Nanobody variants against bacterial thioredoxin

Target, a bacterial thioredoxin: MGANVVEINDTNFQAEVISSDQPVLVDFWAPWCGPCRKIAPMIDELASENVGKAKVGKVNVDDSQSSAMQYGIEAIPTLIIFHKGQPVQRFQGIPNKARVQEALDAAKA

Starting binder, a nanobody (VHH): QLQLVESGGGLVQAGGSMRLSCAASRNIIVFILGWHRQAPGKQRELVAKIVDTVTYYADSVKGRFTISRDNTKNTVYLQMNSLKVEDTAVYYCAAGSIYSGRIYWGQGTQVTVSS

Modelled complex:
């Protein structure tokens, strides 16, 4: 996990995601998931490139079932961008980094 | 697509044993298989997981529960021994595709442990 990526789980989801005053990109993932491992470097890059502008975190769906169920996670990886506690954009599978950055930029105002 | 059907739940006395089965509609060799449970008023939690031949268990069940699979029958099992009232929950079978990341769930089976 990169230095700028927040570990998010069912116990801190409210504080880290819902109550955040910045947009939050959440990567729903699991260690056994091949595609999840393929995008891990991109998630680290997004985190480092958005320090001070957006939060980037990861939720391991094996450990945080309630969060995964609440947001209807049927496949991983799934990226959800939250703004003011609401999901505003979703990407399922292996996304294009530029498209994710555009969505983060749009979530700010 | 993958369908999962749990069976084997029911009523059992504390200290007893029970074996849950989860039948899959197709070959399970490329899936990570697991059992989860949800007690009344609680959040769903991972109980046991099998990755290839390596097993993982929640601390609360370690030493009492055993996950296994029979690839020839496309079935995954949860052997539950030394059951406690705290083990009362709906138990769900789950499978995650290693290649696609798709996650499949069974409908759940009730396990009730009485004192």

Residues are numbered sequentially along each chain, with no antibody numbering scheme. The site on the target takes in Trp32 and Gly34 at the redox-active motif, the stretch from Asp62 to Met69, and the loop from Glu74 to Ile76.

In the starting design, CDR3 makes backbone-to-backbone hydrogen bonds from binder Ile98, Gly101 and Ile103 to target Gly34, Ile76 and Glu74, respectively. Ile32 in CDR1 rests against target Trp32, and Lys49 in CDR2 forms a salt bridge with target Asp62. In the binder's framework, His36 lies against target Gln65, Arg44 lies against target Met69, and Gln43 both packs with and hydrogen-bonds to target Ser66.

All structures and binding effects here come from computed models of the complex, and none is measured. Each step makes a swap in the current lead, the best-ranked design so far, which at first is the starting design.

Step 1. If the binder takes on tyrosine in place of Gly96, its engagement with the target is predicted to be severely impaired. This CDR3 glycine only grazes target Trp32, and the tyrosine variant cannot be placed on the target with confidence. A plausible reading is that the start of the loop has no room for an aromatic ring, or needs the backbone freedom of glycine. Gly96 stays.

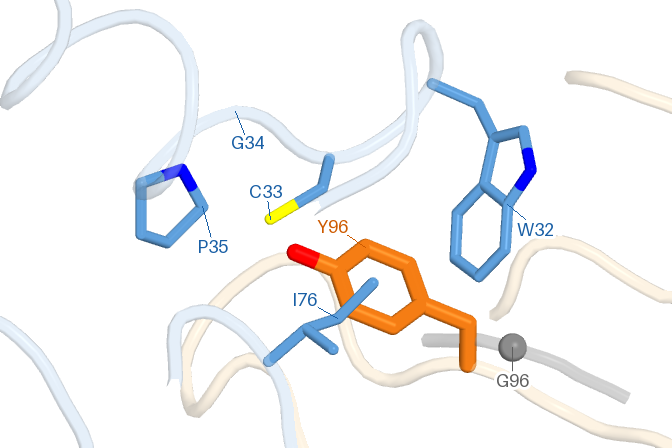
Tyrosine in place of binder Gly96, with the old residue in gray, the new one in orange, and target Trp32, Cys33, Gly34, Pro35 and Ile76 in blue. In every panel, a dashed line is a polar contact in that particular model; the text counts only contacts that most of the models share.

Step 2. For arginine in place of binder Ser97, the predicted direction of binding is steeply downward. The serine, also in CDR3, makes slight contact with target Trp32, while the arginine variant has no reliable binding mode. A long, positively charged side chain may be hard to accommodate here, though length and charge cannot be told apart as causes. The swap is dropped.

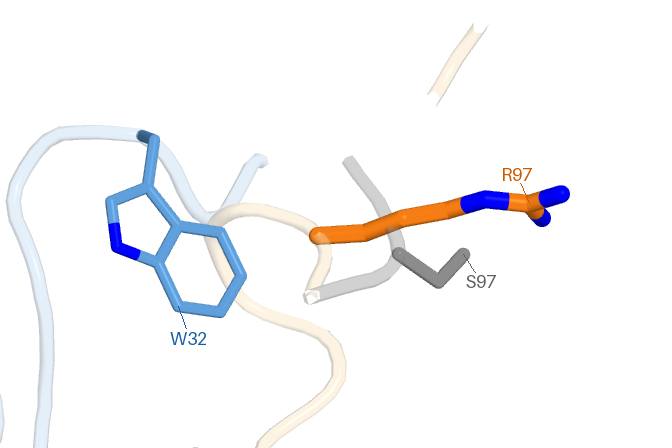
Arginine in place of binder Ser97, overlaid on the current lead's pose beside target Trp32.

Step 3. Given tyrosine in place of binder Ile103, the expected binding is greatly diminished. In the current lead, this CDR3 residue hydrogen-bonds through its backbone to target Glu74. With tyrosine, the modelled complex is too uncertain to read contacts from. Tyrosine has the same backbone groups, so the likelier difficulty is that its longer, ring-bearing side chain keeps the chains from lining up. Ile103 is kept.

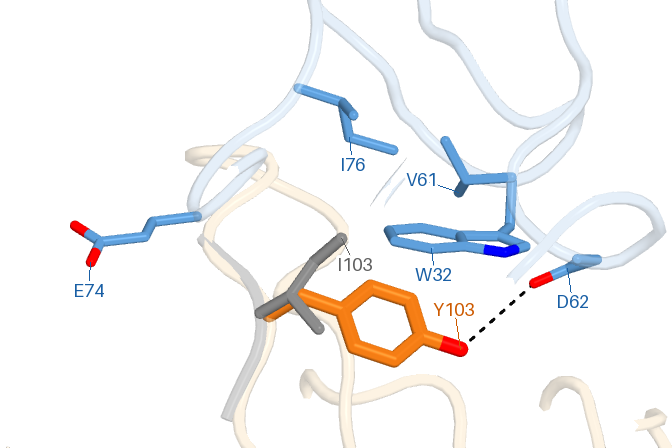
Tyrosine in place of binder Ile103, with target Trp32, Val61, Asp62, Glu74 and Ile76.

Step 4. With proline in place of binder Ile32, the target is predicted to be engaged far worse than by the current lead. The isoleucine offers a nonpolar surface to the indole ring of target Trp32, and no trustworthy arrangement emerges for the variant. Proline restricts the backbone and lacks an amide hydrogen, so it may distort CDR1. The current lead is unchanged.

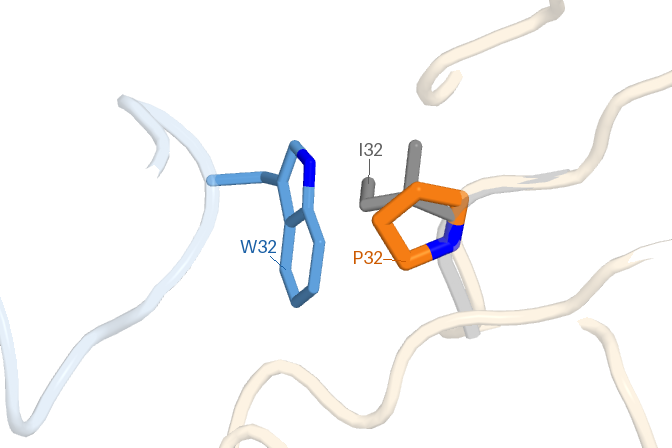
Proline in place of binder Ile32, next to target Trp32.

Step 5. If isoleucine goes in place of binder Arg102, engagement is expected to be badly impaired. This CDR3 arginine only brushes target Glu74 and Ala75, yet the variant's position on the target becomes uncertain. Such light contacts do not explain so large a loss. The positive charge may be useful near Glu74, or a beta-branched residue may fit poorly between two backbone-bonded neighbours. Arg102 remains.

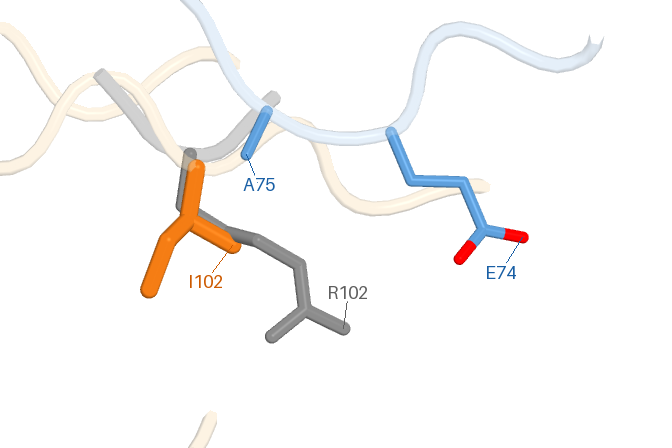
Isoleucine in place of binder Arg102, with target Glu74 and Ala75.

Step 6. Tryptophan in place of binder Tyr99 moves predicted binding downward. The tyrosine, in CDR3, is in marginal contact with target Pro35, and the tryptophan variant yields no dependable model of the complex. Aromatic rings often stack well on proline, but the larger indole may not suit the geometry here, or the tyrosine hydroxyl may be missed. The swap is not carried forward.

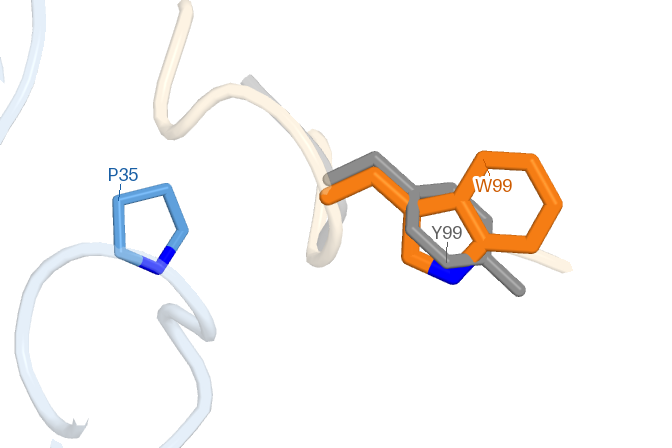
Tryptophan in place of binder Tyr99, near target Pro35.

Step 7. Given threonine in place of binder Gly101, the model expects much weaker binding. The glycine's backbone hydrogen bond to target Ile76 brings CDR3 right up to the target's loop. With threonine, the binder has no well-defined placement. Glycine probably permits a close approach that a side chain branching next to the backbone would obstruct. Gly101 stays.

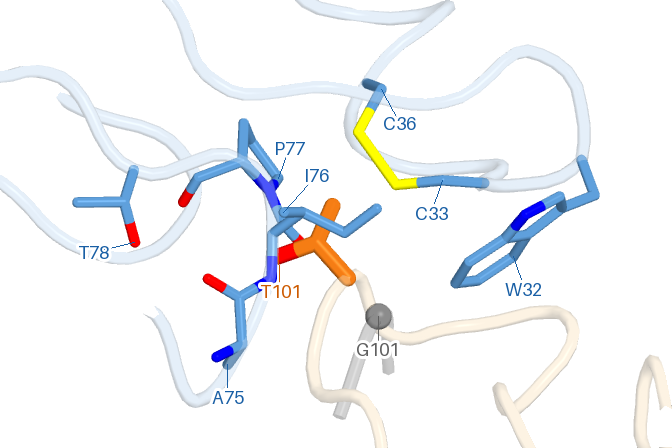
Threonine in place of binder Gly101, overlaid on the current lead's pose among target residues including Trp32, Cys33, Ala75, Ile76 and Pro77.

Step 8. With asparagine in place of binder Gly101, modelled engagement is far poorer than that of the current lead. The complex is uncertain, so the bond to target Ile76 can no longer be assigned. Asparagine tolerates some of the backbone angles that glycine favors, so this result suggests that space matters here, perhaps in addition to loop shape. The swap is set aside.

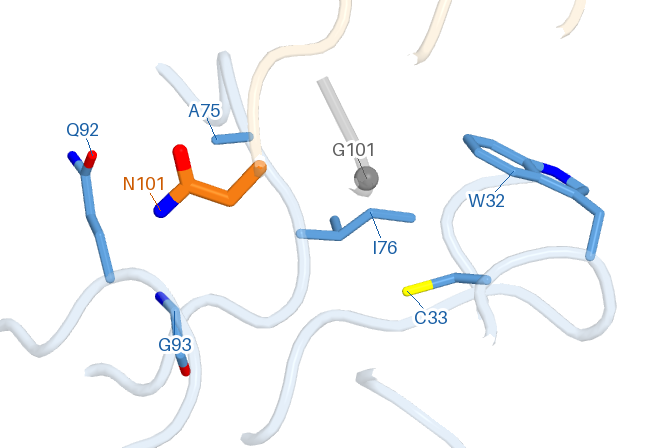
Asparagine in place of binder Gly101, with target residues including Trp32, Cys33, Ala75, Ile76 and Gln92.

Step 9. If the binder carries isoleucine in place of Gly101, its hold on the target is predicted to weaken sharply. Where glycine pairs with the backbone of target Ile76, the variant gives no credible docked arrangement. A hydrophobic side chain is chemically compatible with target Ala75 and Ile76, but that is presumably of no use without room for it. The current lead stands.

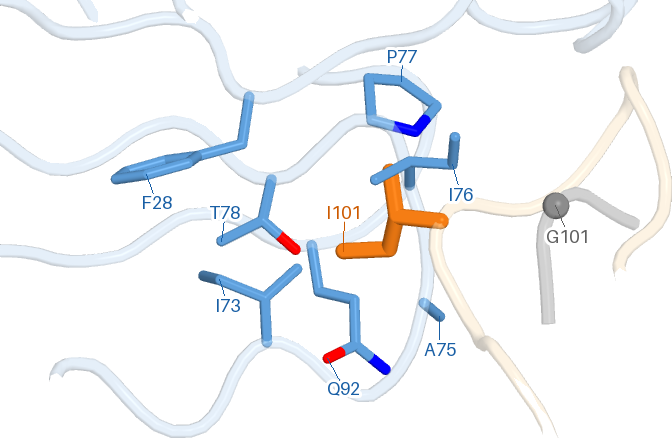
Isoleucine in place of binder Gly101, overlaid on the current lead's pose with target residues including Ile73, Ala75, Ile76 and Pro77.

Step 10. For tryptophan in place of binder Ile103, predicted binding falls a long way. The isoleucine's backbone bond to target Glu74 gives way to a complex whose geometry is unresolved. Together with the tyrosine in step 3, this suggests that large aromatic side chains do not fit at this position. Ile103 is retained.

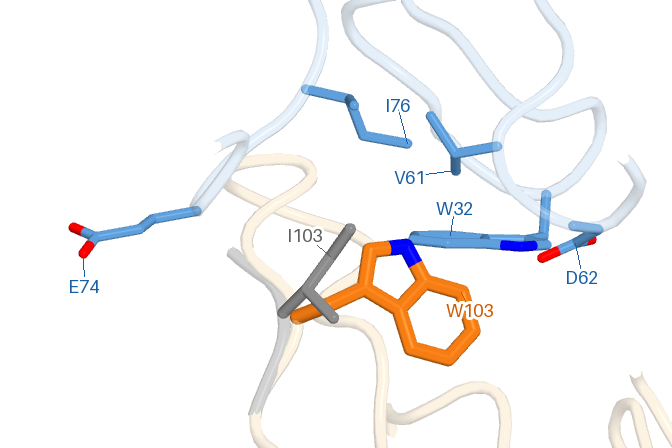
Tryptophan in place of binder Ile103, overlaid on the current lead's pose with target Trp32, Val61, Asp62, Glu74 and Ile76.

Step 11. Given phenylalanine in place of binder Gly101, binding is expected to be much diminished. The glycine bonds to target Ile76, whereas the variant cannot be reliably positioned. Polar, aliphatic and aromatic replacements all fare badly here, which points to a need for glycine's small size or flexibility. The swap is dropped.

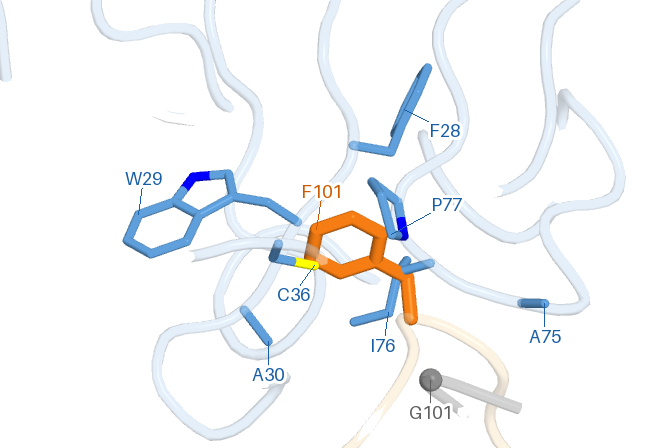
Phenylalanine in place of binder Gly101, overlaid on the current lead's pose with target residues including Phe28, Cys36, Ala75 and Ile76.

Step 12. With threonine in place of binder Ser100, the target is predicted to be engaged better than by the current lead. Both residues sit in CDR3 in light contact with target Pro35 and Ile76, so the contacts do not account for the gain. Threonine keeps the hydroxyl and adds a methyl group, which might steady the loop or suit these nonpolar neighbours. The Thr100 variant becomes the current lead.

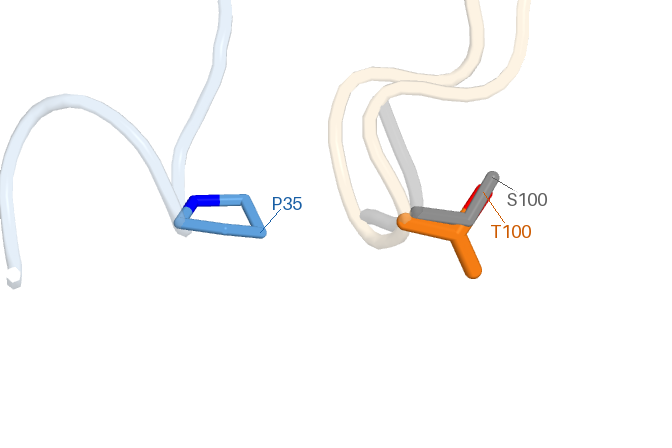
Threonine in place of binder Ser100, beside target Pro35.

Step 13. If the binder takes on aspartate in place of Ser97, its engagement is predicted to be enhanced. Aspartate, like serine, only skims target Trp32, and no new contact explains the result. Set beside the arginine of step 2, it suggests a preference for a short side chain, a negative charge or both, perhaps through an effect on the shape of CDR3. Asp97 joins Thr100 in the current lead.

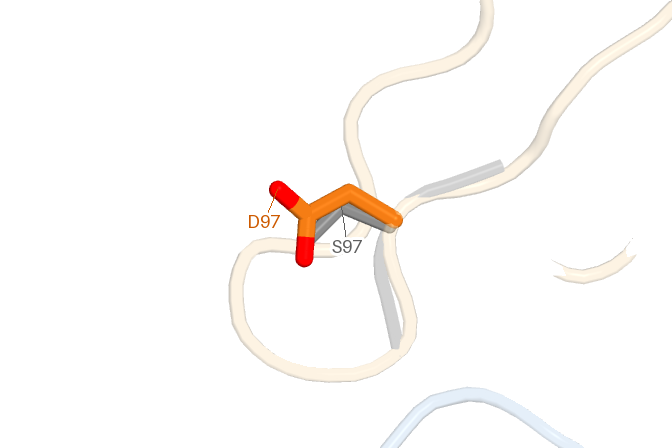
Aspartate in place of binder Ser97, with no target residue near enough to be drawn.

Step 14. Histidine in place of binder Lys49 moves predicted binding in neither direction to any clear degree. The lysine's salt bridge with target Asp62 is replaced by a faint contact from the shorter, mostly neutral histidine. The bridge may therefore contribute little overall, as is common when charged groups must give up water in order to pair. The current lead keeps Lys49.

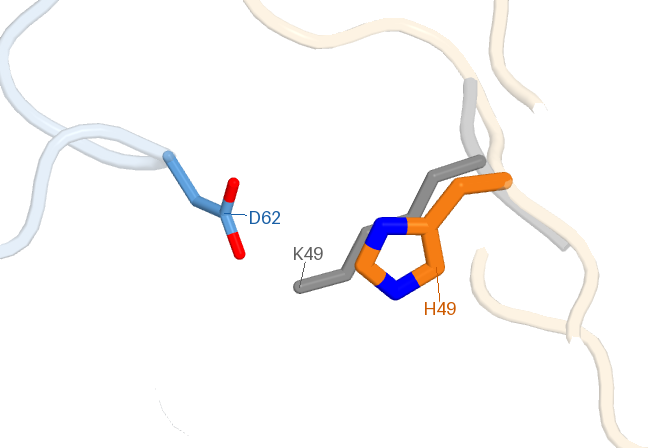
Histidine in place of binder Lys49, with target Asp62.

Step 15. Given phenylalanine in place of binder Ile32, the expected binding is essentially unaltered. The ring maintains the packing against target Trp32 and also reaches target Asp62, while binder Ile103 now packs against Trp32 too. The added contacts bring no net benefit, possibly because a nonpolar ring is a poor partner for a carboxylate. The swap is not adopted.

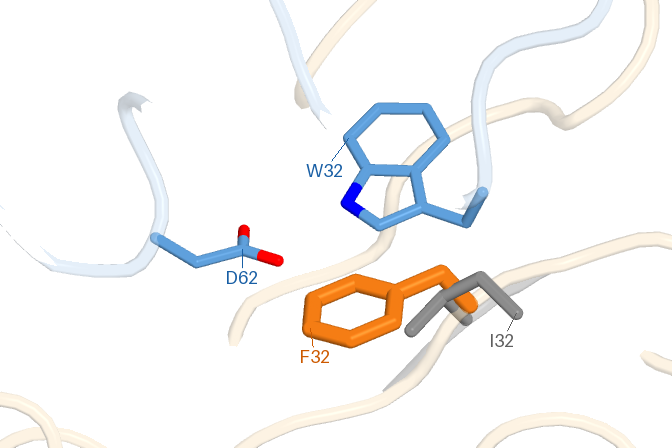
Phenylalanine in place of binder Ile32, with target Trp32 and Asp62.

Step 16. With alanine in place of binder Ile32, predicted engagement is far better than that of the current lead. Alanine still lies against target Trp32, and binder Val51 in CDR2 and Ile103 in CDR3 now pack against that tryptophan as well. The small side chain plausibly lets the loops close around the indole without the backbone constraint of proline. Since the Ile103 contact also appears with phenylalanine, it is unlikely to explain the gain alone. Ala32 is carried forward.

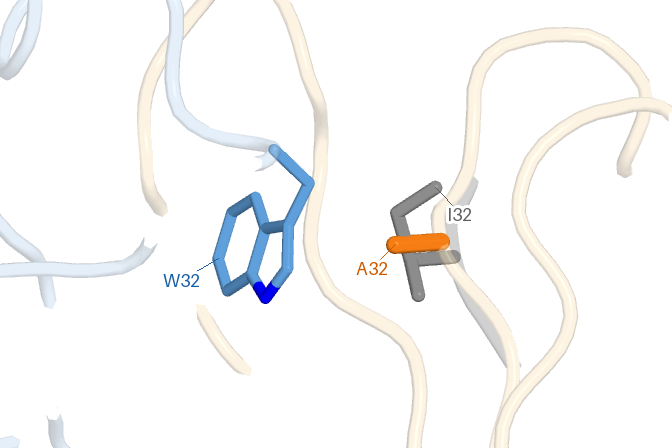
Alanine in place of binder Ile32, next to target Trp32.

The best design overall combines Ala32, Asp97 and Thr100. Its predicted binding ranks far above that of the starting design, and its interface is modelled with confidence.

Final sequence: QLQLVESGGGLVQAGGSMRLSCAASRNIIVFALGWHRQAPGKQRELVAKIVDTVTYYADSVKGRFTISRDNTKNTVYLQMNSLKVEDTAVYYCAAGDIYTGRIYWGQGTQVTVSS

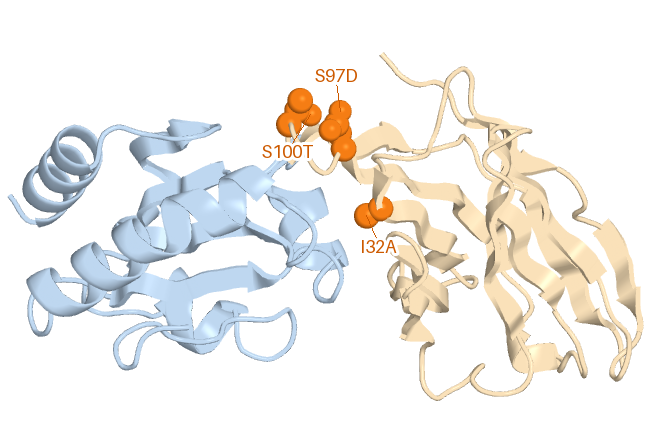
The whole final complex, with the target in pale blue, the binder in pale orange, and the swapped side chains Ala32, Asp97 and Thr100 as orange spheres.

Against this thioredoxin, the predictions favor a binder that pairs with the target's backbone and surrounds target Trp32 with modestly sized nonpolar groups. Binder Ile98, Gly101 and Ile103 supply the backbone bonds to target Gly34, Ile76 and Glu74. Binder Ala32, Val51 and Ile103 supply the packing around Trp32, and Ile103 also lies against target Ile76. Framework His36 and Trp105 meet target Gln65, while framework Gln43 and Arg44 meet target Ser66 and Met69. Side-chain preferences at these framework positions, and at Val51 and Ile98, are untested.

Among the binder residues compared, the predictions favor alanine at 32, glycine at 96 and 101, aspartate at 97, tyrosine at 99, threonine at 100, arginine at 102 and isoleucine at 103. Lysine and histidine serve about equally at 49. They disfavor proline at 32, arginine at 97, isoleucine at 102, every side chain tried at 101, and added aromatic bulk at 96, 99 or 103.